Scientist: The target is a DUF4426 domain-containing protein from Idiomarinaceae: MNILKGLALTVICAGTMLLSTSTSAQETGQEQVQGGQYQNFGNWQVHYSAFPSTMLQPEVATRYNIRRSNARGLVNISVLDTAREDNPAQRVAIQGYALNSLGQRINLQFRRFVEEPAIYYISEVGHDNDDRLRFFITITQGDRNEELRFTHTFYR

The starting minibinder is: QKKKKSIEEYLKEFKKNAKEYFKKHYPEEYAKFKKNGDDEDDDELFEKYFGPTFFSFILALLKLRQQ

Backbone model:
Amino acid sequence: MNILKGLALTVICAGTMLLSTSTSAQETGQEQVQGGQYQNFGNWQVHYSAFPSTMLQPEVATRYNIRRSNARGLVNISVLDTAREDNPAQRVAIQGYALNSLGQRINLQFRRFVEEPAIYYISEVGHDNDDRLRFFITITQGDRNEELRFTHTFYR
Amino acid sequence: QKKKKSIEEYLKEFKKNAKEYFKKHYPEEYAKFKKNGDDEDDDELFEKYFGPTFFSFILALLKLRQQ
């Protein structure tokens, strides 16, 4: 379509720079997502979803120390390595925050949850009704640092 | 004496909660989806809006509590 921004087209002579396809993750985030999706950062496929805490049954929420409330949502993140067979889940460090519709910052606290072979990272987030939250999440592994951004609207 | 809910029962209840939430807050999207004649694909609709790992994540939470 209009991937003309790709300067890389001109420099095939190097031959090796074609692999720097990491730009795809930065351009995808605007068209597809209304609550959860994935974004690619090179070989990482980062999945994310956001949903109200009240979708969990009370006993499930209690088991994981999640407060069920019309004013609390959940954010789930998982990182898959698509360069390896079966896209194994990655153990990473995740930090982040959200800005609510009033511009207030809400810090996220991700907990790791392992159900082999899957690894999930879960944070609660407080919200108001019809509250559009903008998420800013940094994912780190060793020297690697990737920034995930997405928006989700919560209802009470 | 003690009837443990099965994972299938938990998943069914979760799907019901998700469907009720979606119908309440995204009624036009839900109506468009049903207009296309697809009754069995509520999961597909929810995965479109909540992501492809949505139910996999929920199922993983439910499995850890089987014990």

Where do they meet?

Colleague: Binder helix 1 lies along target Met55, Leu56 and Gln57 and reaches Tyr155. Helix 4 covers target Phe51, Tyr64, Phe113 and Tyr120. The structures are predicted, and every effect on binding is a computational judgment of the modelled interface, not a measurement.

Scientist: With the start as the current lead, what do binder substitutions F14W, Y21M, H25I and L62S do?

Colleague: That variant underperforms badly in silico. In the lead, binder Phe14 and Tyr21 rest against target Met55, while His25 meets target Tyr155 and Leu62 meets target Val60. Methionine lacks the hydroxyl that Tyr21 can offer the target backbone, but the variant cannot be placed reliably, so the cause is uncertain.

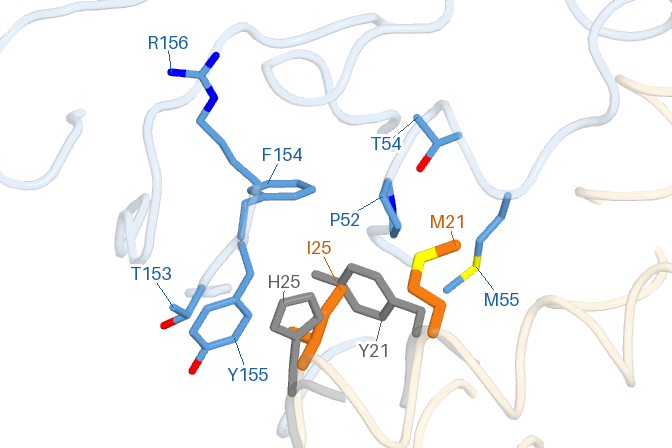
Y21M and H25I overlaid on the earlier pose near target Met55 and Tyr155, with old side chains gray, new ones orange and target residues blue. Each close-up shows one of several predicted models, with close polar atoms joined by dashes; the text counts only contacts that most of the models share.

Scientist: What about P52E, L61P and R65K?

Colleague: It falls far below the lead in silico. Binder Leu61 touches target Tyr64 and Phe113; proline keeps the former but loses the latter, and the pose shifts. Neither Glu52 nor Lys65 holds onto the target. Proline may distort helix 4, though its effect isn't isolated.

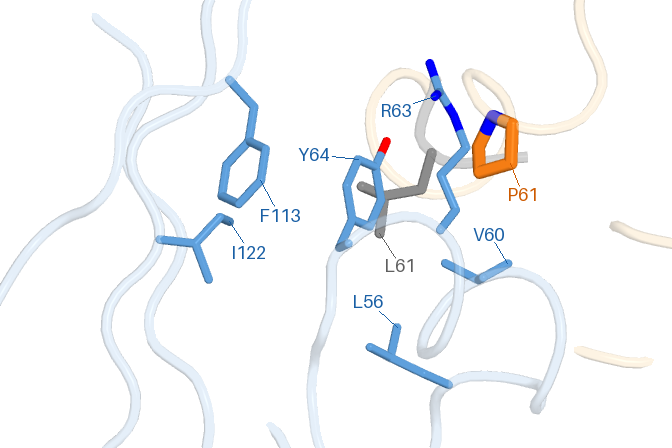
L61P beside target Val60, Tyr64 and Phe113.

Scientist: And Y49D, A60I, L61F and R65Q?

Colleague: These underperform heavily in silico, leaving no dependable pose. Binder Ala60 originally fits against target Glu115 and Tyr120, with Leu61 alongside it. Enlarging both neighbours might crowd that face of helix 4.

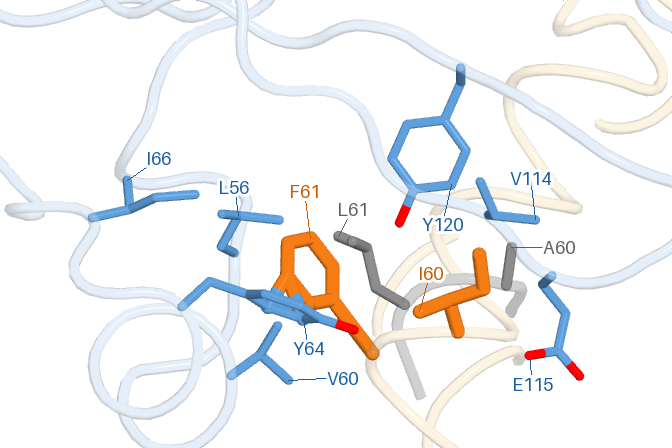
L61F and A60I near target Tyr64, Glu115 and Tyr120.

Scientist: How do F14N, T53N, L62V and R65A fare?

Colleague: The variant underperforms in silico. Binder Asn53 gains a hydrogen bond to target His47, and Ala65 removes a positive charge beside target Arg63. However, the smaller Asn14 and Val62 only graze target Met55 and Val60, respectively, and binder Asn17 loses hold of Met55. The lost packing may outweigh the gains.

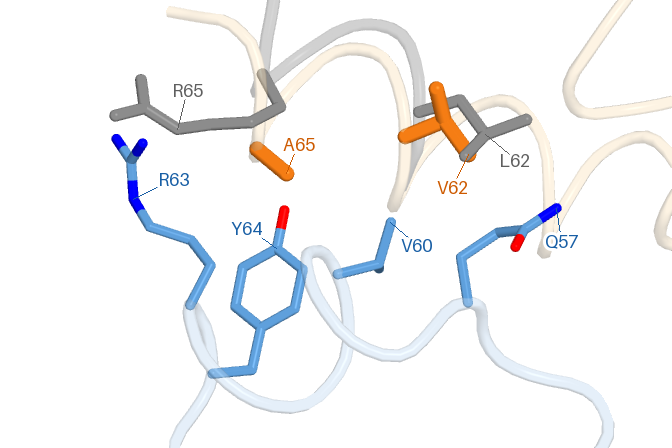
R65A and L62V near target Val60, Arg63 and Tyr64.

Scientist: What happens with A18M, P52S, T53H and S56Y?

Colleague: It roughly matches the lead in silico, so the start stays. Binder Met18 still meets target Met55, and His53 still meets target His47. Ser52 and Tyr56 hardly reach the target, so the changes seem to add little.

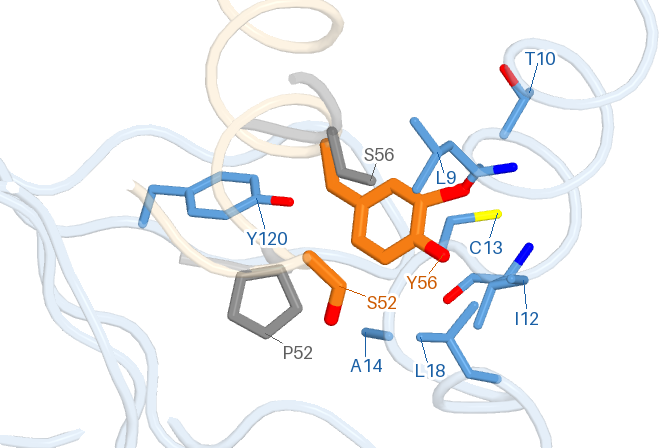
P52S and S56Y near target Leu9 and Tyr120, with the old binder overlaid on the new pose.

Scientist: And Y21W, Y49L and P52T?

Colleague: In silico, they underperform by a wide margin. Binder Tyr21 nestles among target Pro52, Met55 and Tyr155, hydrogen bonding to the Tyr155 backbone. Tryptophan is bulkier and lacks the hydroxyl, so it may fit poorly, but there is no trustworthy pose to check.

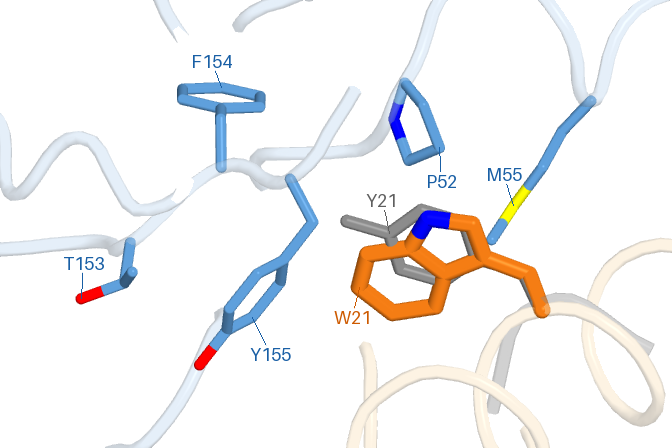
Y21W overlaid on the earlier pose near target Pro52, Met55 and Tyr155.

Scientist: What comes of E13D, F14E, H25K and L64V?

Colleague: This set also underperforms severely in silico, with its placement unresolved. Glu14 would bring a charge to the target's nonpolar Met55 and Leu56. Valine might also fall short of target Tyr64 and Phe113, which binder Leu64 reaches.

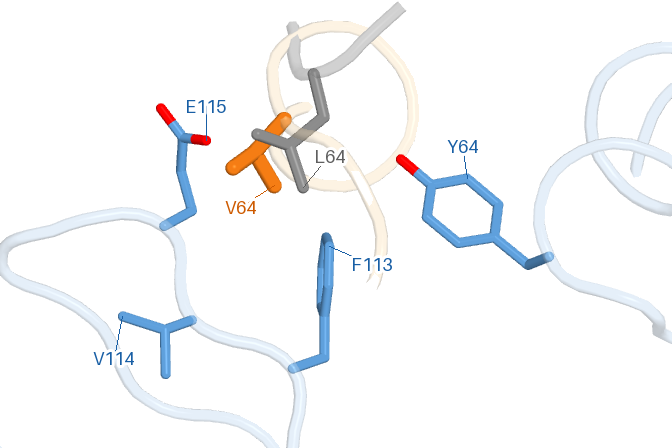
L64V overlaid on the earlier pose near target Tyr64, Phe113 and Glu115.

Scientist: How about E13S, G51K and F57L?

Colleague: The lead far outperforms it in silico. Binder Phe57 contacts target Phe51, Asn76, Phe113, Tyr120 and Ile122. Leucine could alter that fit, or losing Gly51 could strain the binder's loop. Without a reliable pose, neither explanation is established.

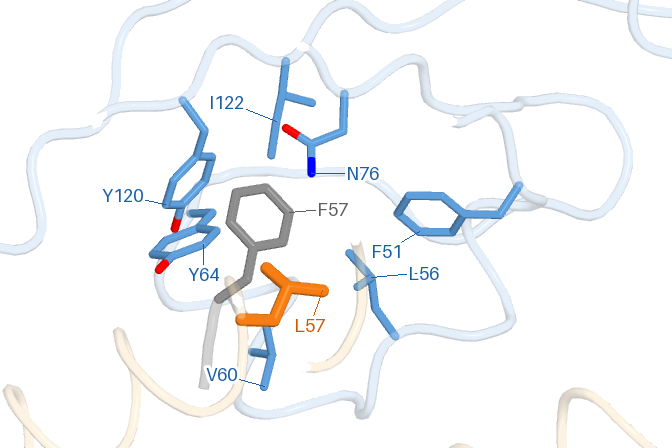
F57L near target Phe51, Asn76 and Tyr120.

Scientist: What do F14T, H25Y, F57T and R65A do?

Colleague: Together they outperform the start in silico and become the current lead. Binder Thr14 trades nonpolar packing for hydrogen bonds to target Gln57 and the Met55 backbone. Tyr25 keeps target Tyr155 and extends to Arg156, bonding to its backbone. Thr57 retains contact with target Phe51 and Tyr120 while hydrogen bonding to Asn76, whose amide suits a hydroxyl partner. Ala65 removes the likely repulsion with target Arg63 and settles against Tyr64. No substitution earns sole credit, and R65A also appears in an earlier losing variant.

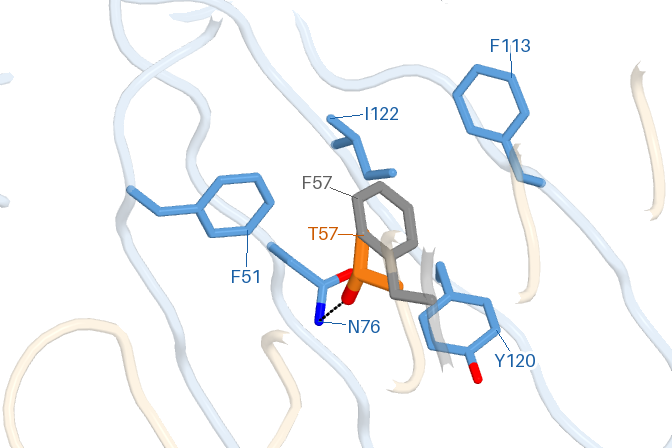
F57T among target Phe51, Asn76 and Tyr120.

Scientist: From that lead, what about G51N, F55W, L62I and K63H?

Colleague: That combination underperforms in silico. Binder Asn51 bonds to the target's Gly36 backbone and His63 to target Glu115, while Trp55 finds no lasting partner. But the pose moves, and binder Phe50 loses its backbone bond to target Ala50 and its contact with target Phe51 and Pro52, which may cost more.

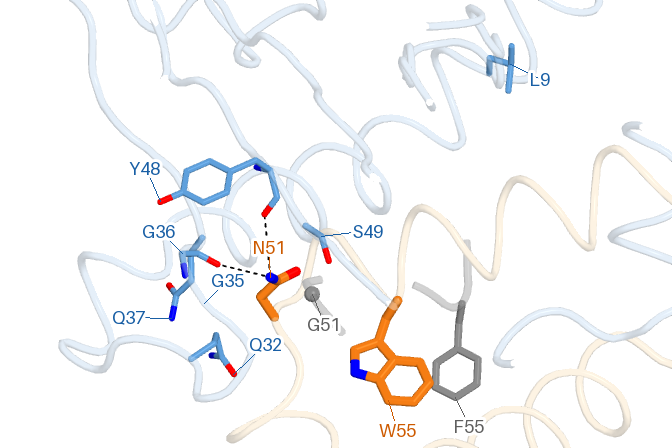
G51N and F55W with target Gly36, Gln37 and Ser49.

Scientist: And E13D, E47P and L61F?

Colleague: They underperform sharply in silico. Binder Phe61 keeps leucine's partners and adds target Val60 and Ile66, yet binder Leu62 and Leu64 lose contacts. The ring may displace its neighbours. Pro47 has no stable target contact but could disrupt helix 3.

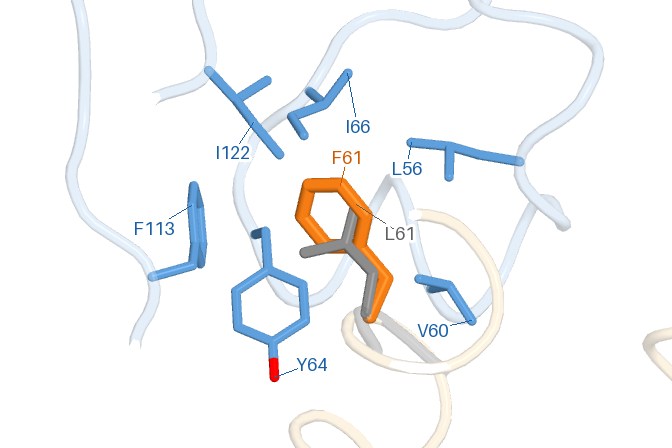
L61F among target Leu56, Tyr64, Ile66 and Phe113.

Scientist: How do Y10N, N17V, F33N and L61A compare?

Colleague: In silico, the variant greatly underperforms. Binder Ala61 makes a backbone bond to target Tyr64 but gives up leucine's packing against Leu56, Tyr64, Phe113 and Ile122, probably leaving a gap. Asn10 loses the bond to target Gln57, although Val17 gains contact with target Met55.

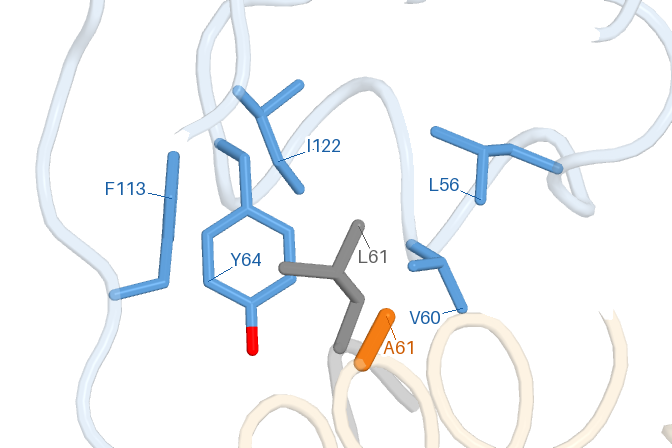
L61A near target Leu56, Tyr64, Phe113 and Ile122.

Scientist: What about N17L, I58V and L62I?

Colleague: This variant outperforms in silico and takes over as the current lead. Binder Asn17 only brushes the target, whereas Leu17 rests on Met55, a sensible nonpolar pairing. Val58 keeps target Phe51 and Leu56 but releases Met55, and Ile62 loosens contact with target Val60. Binder Tyr10 also gains a hydrogen bond to target Glu59. Leu17 plausibly helps, though it isn't tested alone.

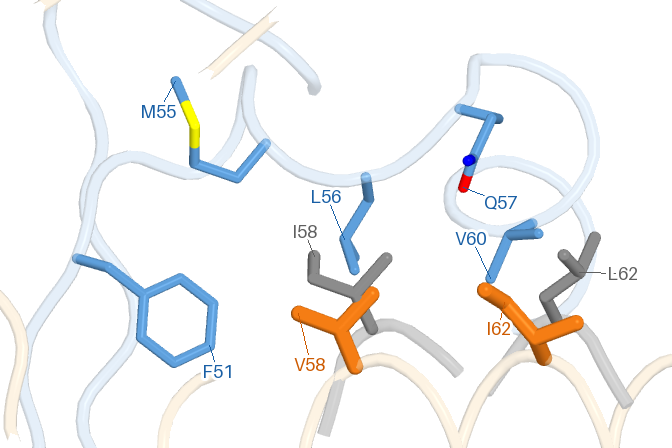
I58V and L62I near target Phe51, Leu56 and Val60.

Scientist: On that background, what do Y21L, E44R and L64S do?

Colleague: They underperform markedly in silico, far behind the lead. Binder Leu21 keeps target Met55 but loses the bond to the Tyr155 backbone. Ser64 hydrogen bonds to target Tyr64 and Glu115 while surrendering contact with Phe113 and Val114. Binder Lys5 also loses its salt bridge to target Glu59. The new polar contacts apparently don't compensate.

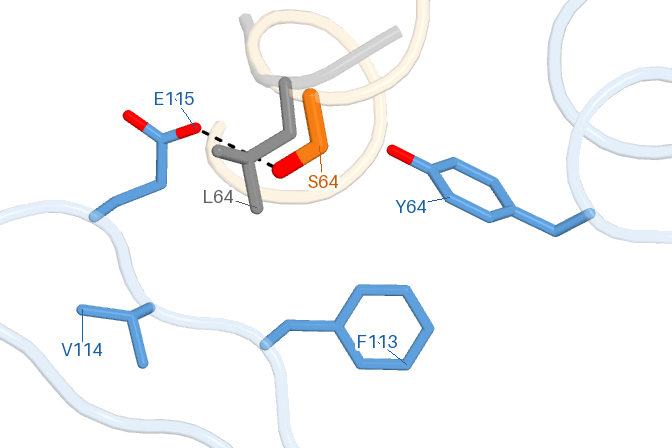
L64S beside target Tyr64, Phe113, Val114 and Glu115.

Scientist: And K5A, Y49F, V58R and A60G?

Colleague: The result underperforms drastically in silico, with no credible placement. Ala5 cannot form the salt bridge to target Glu59, Arg58 would push a charge toward target Phe51 and Leu56, and Gly60 could loosen helix 4. Any of these might contribute.

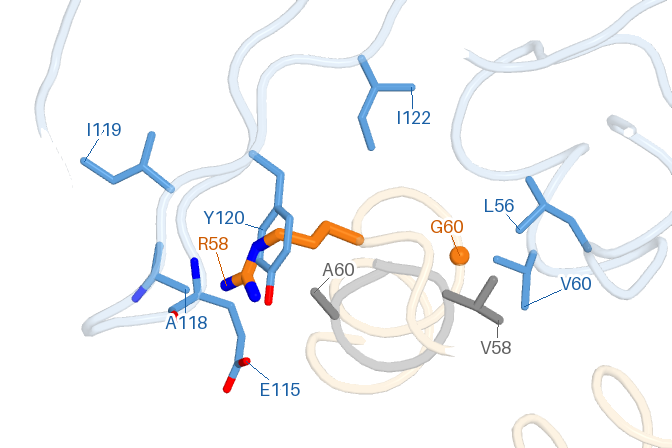
V58R and A60G overlaid on the earlier pose near target Leu56, Glu115 and Tyr120.

Scientist: What happens with L17W, K23E, D39S and L45F?

Colleague: It outperforms the current lead in silico and replaces it. Where binder Leu17 meets only target Met55, tryptophan's broad ring spans Met55, Leu56 and Gln57. Nearby, binder Glu13 bonds to target Gln57, and Thr14 regains its bond to the Met55 backbone. The other substituted positions make no persistent target contact, so Trp17 is the likeliest contributor, though they could affect the binder's fold.

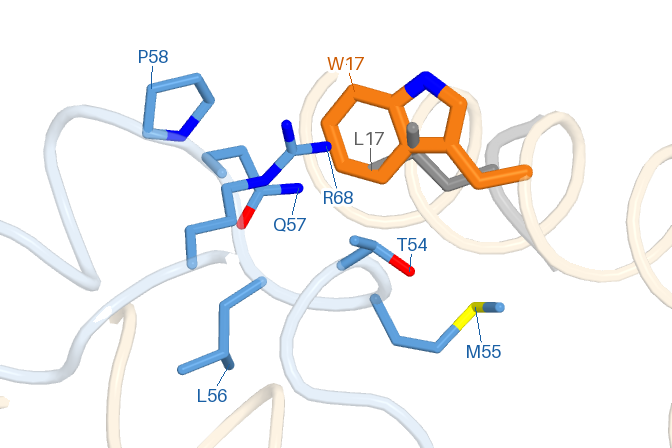
L17W against target Met55, Leu56 and Gln57.

Scientist: Which design is best overall?

Colleague: That one, which far outperforms the start in silico and has a confidently predicted interface: QKKKKSIEEYLKETKKWAKEYFEKYYPEEYAKFKKNGDSEDDDEFFEKYFGPTFFSTVLALIKLAQQ

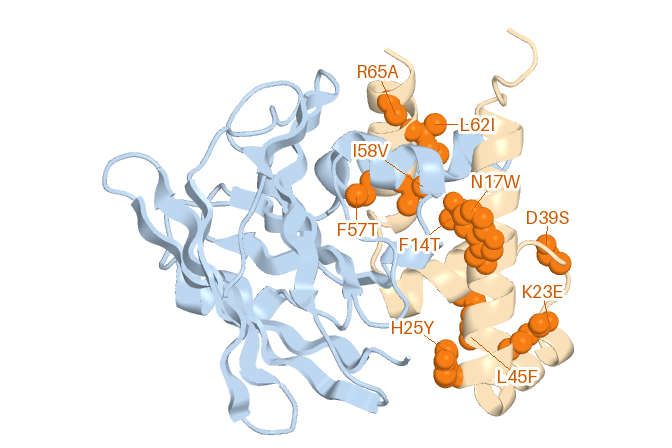
The final complex, with the target pale blue, the binder pale orange and side chains that differ from the start as orange spheres.

Scientist: So what does this target want from a binder?

Colleague: On helix 1, the predictions favor a broad nonpolar side chain at 17 over target Met55, a small hydrogen bonding threonine at 14, and tyrosines at 21 and 25 that reach the target backbone at Tyr155 and Arg156. They also favor keeping binder Lys5 by target Glu59 and binder Phe50 against target Ala50 and Phe51.

On helix 4, they favor threonine at 57 beside target Asn76, a compact nonpolar residue at 58, leucines at 61 and 64 against target Phe113, and alanine at 65 beside target Arg63.

Since the substitutions come in groups, the cautions are inferences: avoid charges at binder positions 14 and 58, proline within helices, replacing Tyr21, resizing Leu61 or shrinking Leu64. Added hydrogen bonds fare best in these predictions when the surrounding nonpolar packing survives.